# Fitting a minibinder to a heme-binding protein from Acidaminococcus

This site posed a problem of mixed chemistry: a tryptophan lay among amides, lysines and acidic side chains. A binder had to cover nonpolar surface while supplying partners for the polar groups it shielded from water. The target was a heme-binding protein from Acidaminococcus, possibly a single domain of it, and the binder was an 88-residue minibinder.

Target sequence: MTNEEILKKCIEEEEKYQFTTFTQTDAFQLGKMLYETSMEEFGKPIAVEIRINHLTVFRFLPEGTGANQCIWLKAKADTVDTMRISTYHFWADIACGGRGLKERRLDEKKYLAQGGGFPLRLKGSAVVGTICVSALKHYEDHQVIVDTLEKYFKEKV

Starting binder: NDDEEEDALILQLMENIAERFETMSRAELLDEAMESFQSDSLSLEALHVVLDLIDEMFDAAAAGESSAEVRERAIREFAEYLARRRRQ

Folding the sequences together gives this model.
Amino acid sequence: MTNEEILKKCIEEEEKYQFTTFTQTDAFQLGKMLYETSMEEFGKPIAVEIRINHLTVFRFLPEGTGANQCIWLKAKADTVDTMRISTYHFWADIACGGRGLKERRLDEKKYLAQGGGFPLRLKGSAVVGTICVSALKHYEDHQVIVDTLEKYFKEKV
Amino acid sequence: NDDEEEDALILQLMENIAERFETMSRAELLDEAMESFQSDSLSLEALHVVLDLIDEMFDAAAAGESSAEVRERAIREFAEYLARRRRQ
């Protein structure tokens, strides 16, 4: 898959996965599913964080994850909150010749363009939160989120 | 301890980067460093030191410094960073 194809796919994912409603209890359900998807697809645990309106409403650090993952989760969440796109989308945009952190005057110690952060968007409205995972390769972290969202939206009852 | 194991991994990674800067582009090495640090869940602070050193290596080579001199300086500076980090 070329970088341009990745960029297109990220845009499509962000248009597709928009929530009608999203409560703090939904964050628990989604967070659990993120961990389960990582175990099913990669056989490895991931650290998970979900924020609504800058409030951490779910965080899970399973065995094999630690303090570094918390720092990576924070950086991904802060990046989504600022850029309003997934962190893999941001990575792909840069790979296609877009402006990086330095060109945007963003603090490189606070933000990063690596997959594993995804915008929590309400349909017809705005990005209101962040869905973040960390502990795999950055494109695998992103894939865990997308695969989980596909399951979540299909199973919506 | 976990800090000493992490420092050893990061130093090995920096040595591998320094060995390959003549055969890989700046962008490829920056991406490799970012990927490796995320995949092994290494320190984000140390990543930024490595990224800065990669840029410095390419700038020095472009200014006409020999590859051996550029590699040696980058490794020495990184070792000094790790030593300072341990004192904190």

All structures here were computed, and each verdict reflected a prediction rather than a measured affinity. Each step modified the running best, initially the starting design, and was compared with it. Replacements always refer to the binder.

## Step 1: M34->F, F37->L, S41->T

M34->F, F37->L and S41->T gave a poorer predicted binder, with no reliable pose. In helix 2, M34 had touched target Q114 and F37 target W72, while loop residue S41 had hydrogen-bonded to target N68 and Q69. Losing an aromatic ring beside the tryptophan may have hurt.

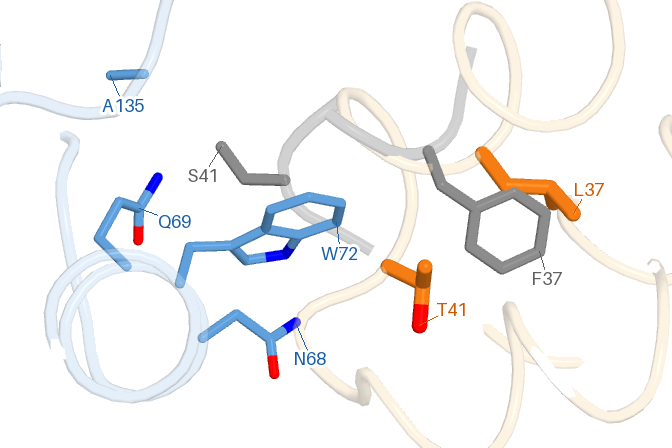
S41->T and F37->L on the earlier pose near target N68, Q69 and W72, with old side chains gray, new ones orange and target residues blue. In every panel, a dashed line is a polar contact in that particular model; the text follows the consensus of the predictions, so the two can differ.

## Step 2: D31->F, L42->F, D55->E

With D31->F, L42->F and D55->E, the design was a poorer predicted binder and could not be placed confidently. Neither aspartate had a steady contact, and loop residue L42 had bonded to target W72 through its backbone, so the contacts offered no clear explanation.

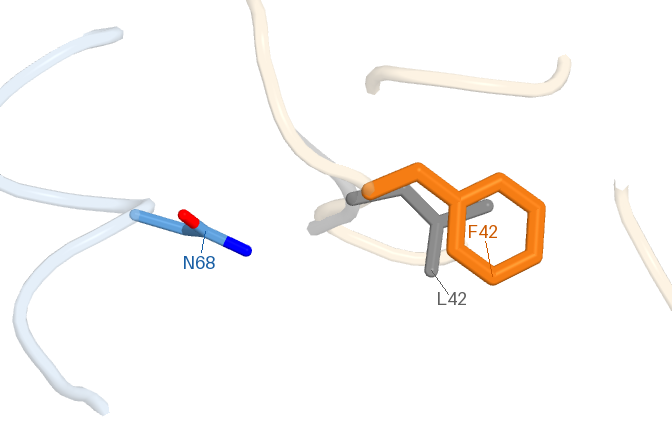
L42->F with target N68.

## Step 3: E35->H, Q38->Y, L42->H

E35->H, Q38->Y and L42->H made a poorer predicted binder, its docking uncertain. E35 had rested on target K137. Q38, in helix 2, had touched target W72 and H138 and hydrogen-bonded to D141 and the G115 backbone, an arrangement that a rigid tyrosine might not reproduce.

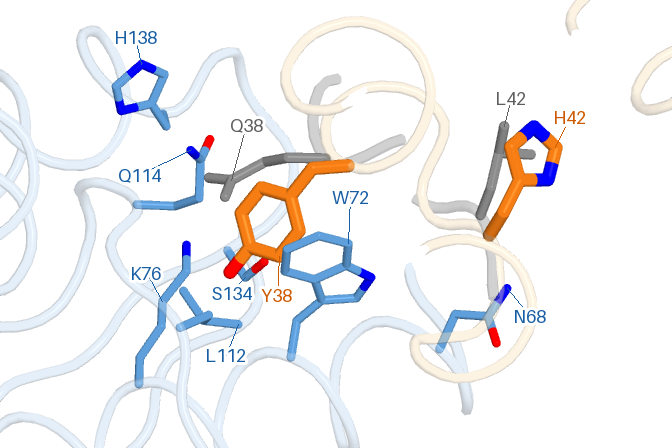
Q38->Y and L42->H on the earlier pose, near target N68, W72 and H138.

## Step 4: F37->Y, Q38->M

The pair F37->Y and Q38->M also yielded a poorer predicted binder without a dependable pose. Tyrosine added a hydroxyl to the ring that had met target W72, and methionine lacked the amide behind Q38's hydrogen bonds. Either could have mattered.

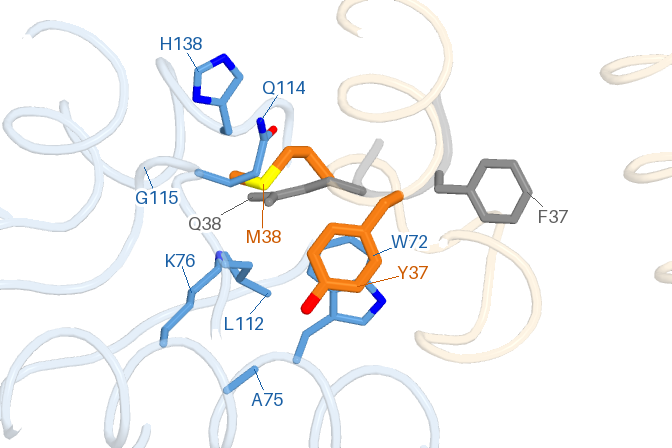
Q38->M and F37->Y on the earlier pose, near target W72, G115 and H138.

## Step 5: Q38->A, L42->N, L44->P

A poorer predicted binder came from Q38->A, L42->N and L44->P, and its placement was unresolved. Alanine removed Q38's polar reach. L44 had covered target I71 and W72, and proline may have reduced that cover or disturbed helix 3.

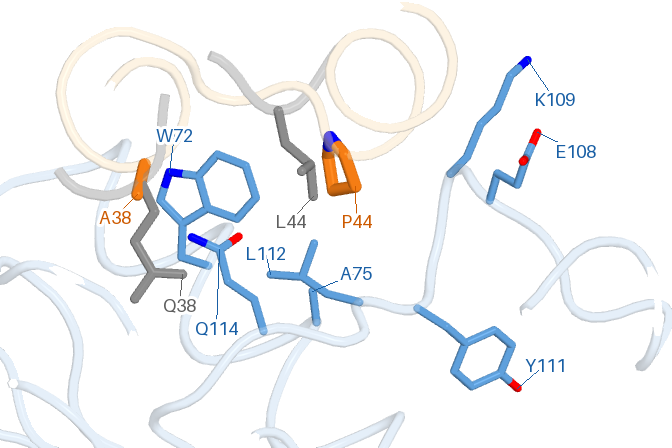
Q38->A and L44->P near target W72, A75 and L112.

## Step 6: E6->L, L42->A

E6->L with L42->A produced a poorer predicted binder with no trustworthy pose. Leucine could not keep the side-chain hydrogen bond from E6, in helix 1, to target N68. Alanine retained a backbone able to bond to target W72, but might have supported the loop less well.

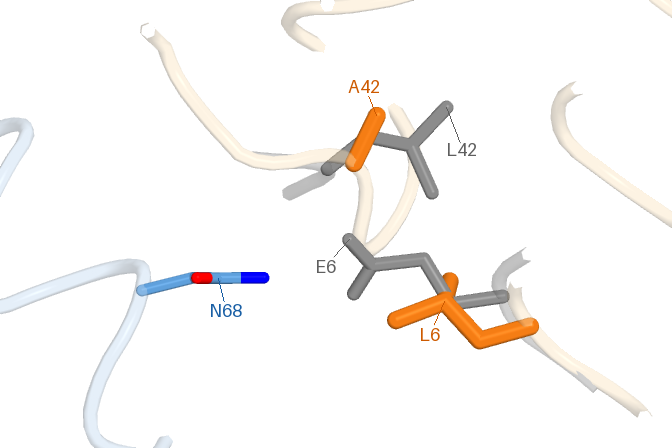
L42->A and E6->L on the earlier pose, with target N68.

## Step 7: E35->D, S41->D, H48->W

After E35->D, S41->D and H48->W, the design was a poorer predicted binder and its position was uncertain. H48, in helix 3, had bonded to the backbone of target E108 and touched K109. Extra bulk there, or a new charge beside target Q69, may have been costly.

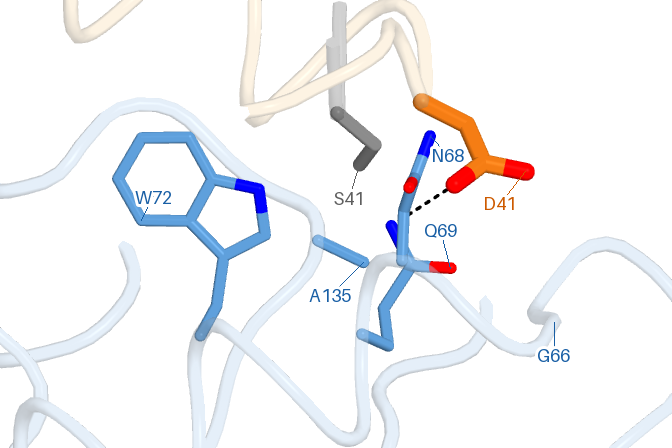
S41->D near target N68, Q69 and W72.

## Step 8: E6->F, M34->D, L51->Y

E6->F, M34->D and L51->Y resulted in a poorer predicted binder, again without a credible pose. Phenylalanine could not hydrogen-bond to target N68, and aspartate put a charge where methionine had met target Q114. L51 had made no steady contact.

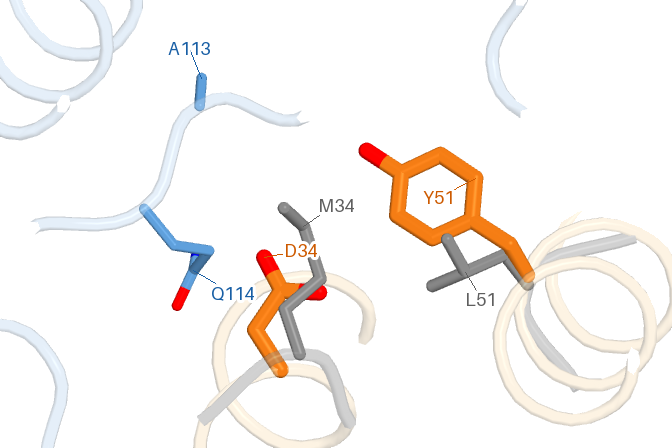
M34->D and L51->Y on the earlier pose, with target A113 and Q114.

## Step 9: S39->V, S41->N

S39->V and S41->N gave a far better predicted binder, which became the running best. At the end of helix 2, S39 had only grazed target A135, L136 and K137, whereas V39 packed against K137 and made a backbone hydrogen bond to target K44. N41 kept serine's bonds to target N68 and Q69 and added one to the G64 backbone, plausibly because its amide reached farther.

Binder Q38 also shifted, exchanging its contacts with target H138 and D141 for a hydrogen bond to Q114. The credit could not be divided between the two replacements.

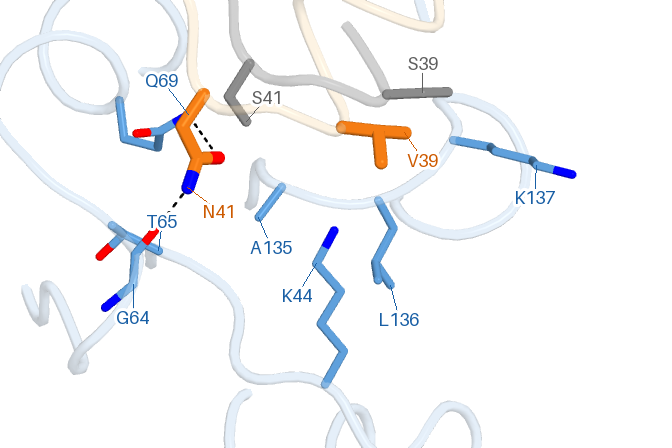
S41->N and S39->V near target K44, G64, Q69 and K137.

## Step 10: D31->E, H48->F, R84->E

D31->E, H48->F and R84->E made a far poorer predicted binder. The pose changed: F48 lay against target W72, L112, Q114 and H138, whereas histidine had met E108 and K109. Positions 31 and 84 still lacked steady contacts. Losing histidine's hydrogen bond may have let the ring settle elsewhere.

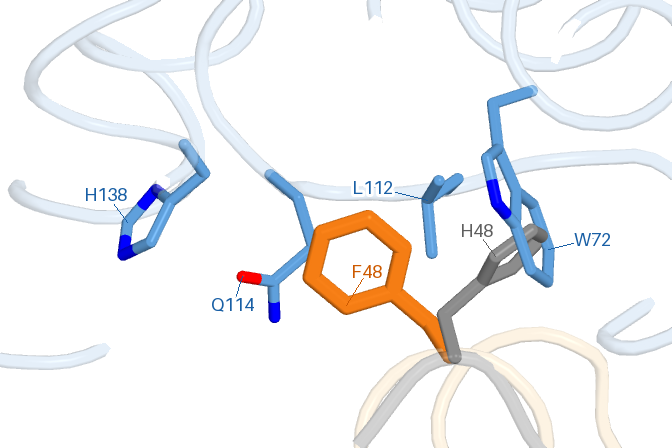
H48->F near target W72, L112, Q114 and H138, with the old binder laid onto the new pose.

## Step 11: D31->E, M34->A, E35->N

The combination D31->E, M34->A and E35->N was a better predicted binder and was carried forward. One carbon longer than aspartate, E31 reached target W91 and H138, hydrogen-bonding to the latter. A34 still touched target Q114, and N35 kept the K137 contact while adding a bond to the target's H138 backbone. Binder Q38 traded its bond to target Q114 for bonds to K76 and S134.

D31->E had made no steady contact in step 10, so its role apparently depended on the pose and the accompanying replacements.

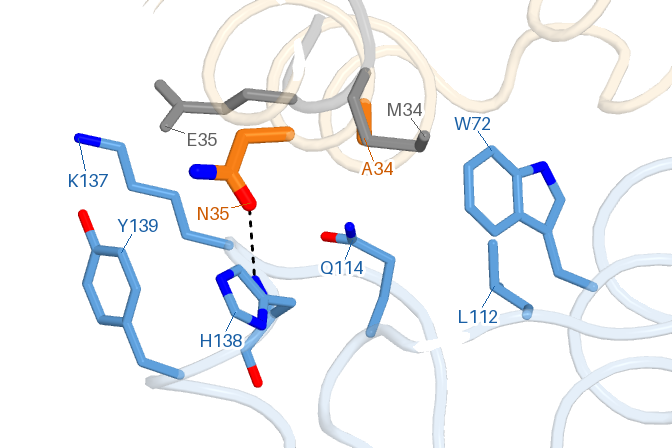
E35->N and M34->A near target Q114, K137 and H138.

## Step 12: E6->S, F37->E, S43->Y

E6->S, F37->E and S43->Y left a far poorer predicted binder that could not be docked with confidence. Glutamate put a charge where F37 had covered target W72. Tyrosine may also have crowded the loop, where S43 had just brushed target N68 and W72.

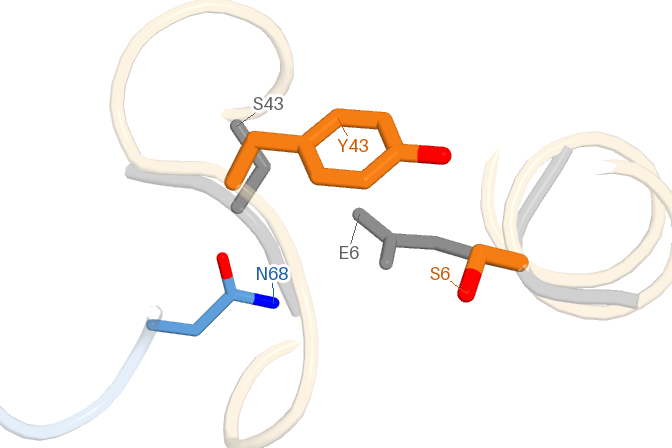
S43->Y and E6->S on the earlier pose, with target N68.

## Step 13: E31->H, Q38->D, N41->L

A far poorer predicted binder, with no settled pose, followed from E31->H, Q38->D and N41->L. All three altered hydrogen-bonding side chains. Leucine could not bond to target G64 or Q69, and aspartate may have been too short for Q38's partners, target K76 and S134.

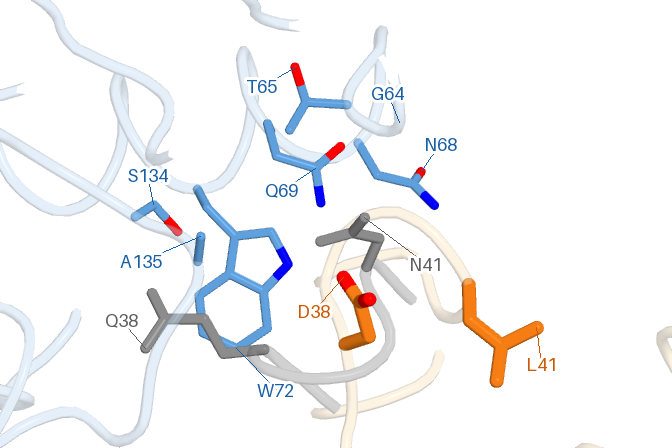
Q38->D and N41->L on the earlier pose, near target G64, Q69, W72 and S134.

## Step 14: A34->I, N41->Q, L44->F

With A34->I, N41->Q and L44->F, the design was a far poorer predicted binder. Packing actually spread, as I34 reached target W72 and F44 added target A75, K109 and L112. However, Q41 lost asparagine's hydrogen bonds to target G64 and Q69, and binder Q38 no longer packed against target S134. Added bulk apparently did not make up for the lost polar fit.

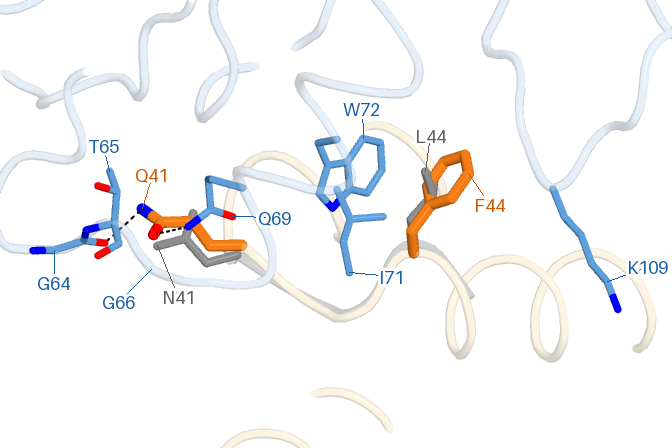
L44->F and N41->Q near target G64, Q69, I71, W72 and K109.

## Step 15: E6->N, E31->M, L42->Y

E6->N, E31->M and L42->Y gave a far poorer predicted binder whose placement was unreliable. Methionine offered glutamate's length without the carboxylate that had bonded to target H138. The changes near target N68 and W72 could equally have contributed.

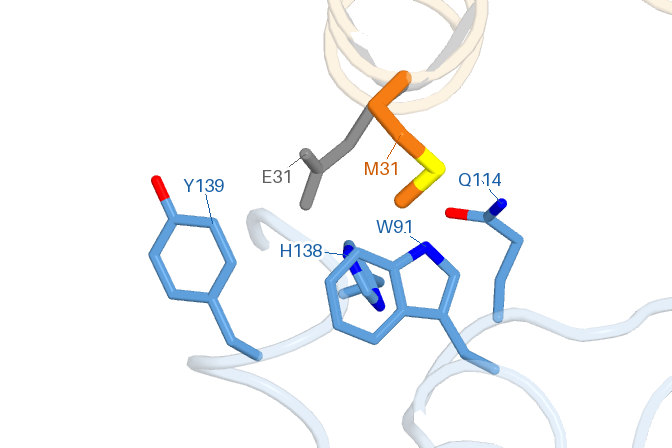
E31->M on the earlier pose, near target W91 and H138.

## Step 16: E6->D, E31->G, L47->K

The design carrying E6->D, E31->G and L47->K was a far poorer predicted binder, lacking a convincing pose. Glycine removed the side chain that had met target W91 and H138, and may have loosened helix 2. Lysine brought charge to L47's nonpolar contact with target W72.

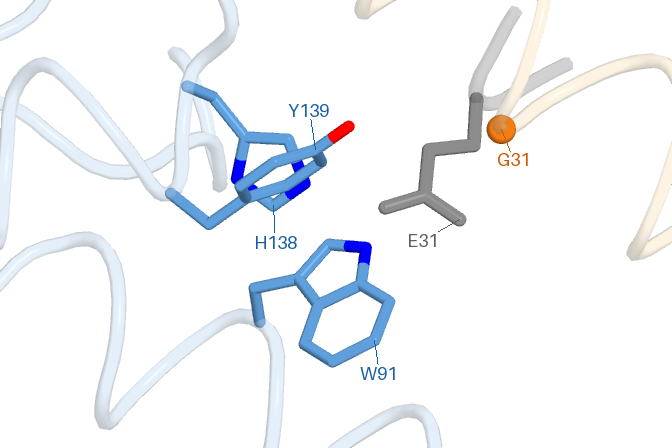
E31->G on the earlier pose, with target W91, H138 and Y139.

## Step 17: E31->D, Q38->R, L44->F

E31->D, Q38->R and L44->F produced a far poorer predicted binder with uncertain docking. Aspartate at 31 had earlier made no steady contact, and phenylalanine again enlarged position 44. Arginine put a long cation where Q38 had bonded to target K76, possibly causing repulsion or crowding.

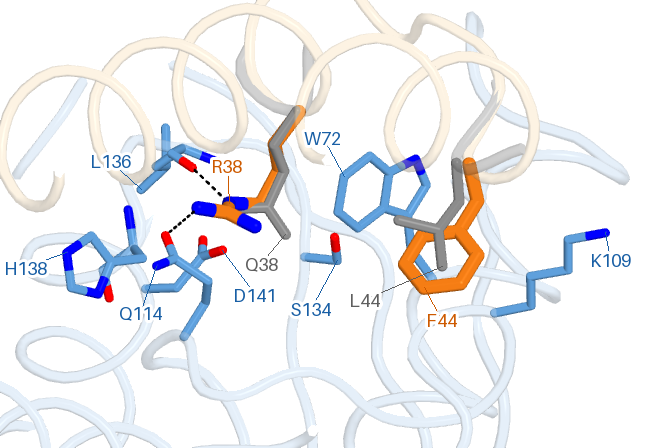
Q38->R and L44->F near target W72, S134 and D141.

## Step 18: D2->E, L30->R, Q38->E

D2->E, L30->R and Q38->E yielded a better predicted binder, the new running best. E38 kept its contacts with target W72 and S134 and turned the hydrogen bond to K76 into a salt bridge. It gave up bonds to the target's L136 backbone and D141, now a nearby like charge, and binder A34 lost touch with target Q114.

Positions 2 and 30 had no steady contacts before or after. The salt bridge was therefore the likeliest explanation, although no variant isolated it.

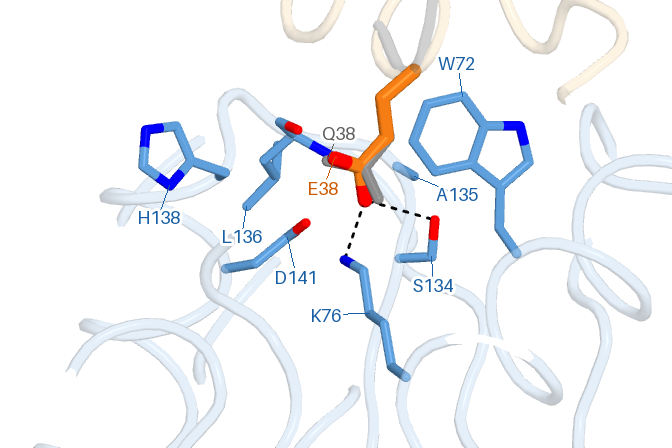
Q38->E near target W72, K76, S134 and D141.

## What this target wants from a binder

The best design overall came from step 18 and combined the replacements of steps 9, 11 and 18. It was a far better predicted binder than the start, with a confidently modelled interface.

Final binder: NEDEEEDALILQLMENIAERFETMSRAELREEAANSFEVDNLSLEALHVVLDLIDEMFDAAAAGESSAEVRERAIREFAEYLARRRRQ

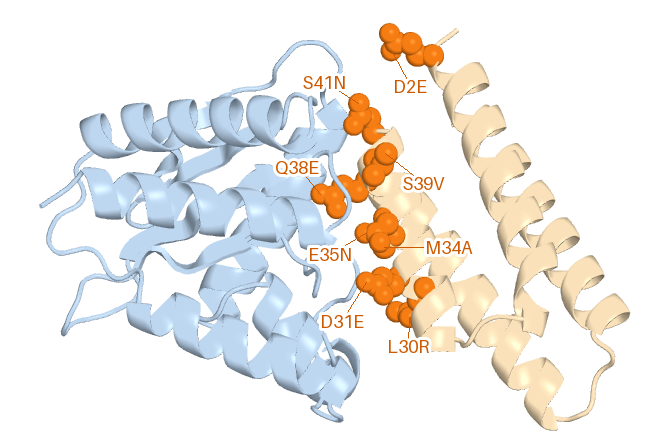
The whole final complex, with the target pale blue, the binder pale orange and side chains that differ from the start as orange spheres.

The predictions favored a nonpolar cover for target W72, supplied by binder F37, L44 and L47, surrounded by polar side chains of suitable length. Glutamate at binder position 38 met target K76 and S134, and asparagine at 41 met G64, N68 and Q69. Along helix 2, E31 and N35 bonded to target H138, with a small alanine at 34 and V39 against target L136 and K137. Binder H48 held the backbone of target E108.

The predictions disfavored designs with charge at binder positions 37 or 47, large aromatics at 44 or 48, or a shorter, positive or nonpolar residue at 38. Leucine or glutamine in place of N41 also fared badly, as did every variant altering E6 or L42, although E6 was not among the final contacts. Because replacements always came in groups, these preferences remained inferences about individual positions.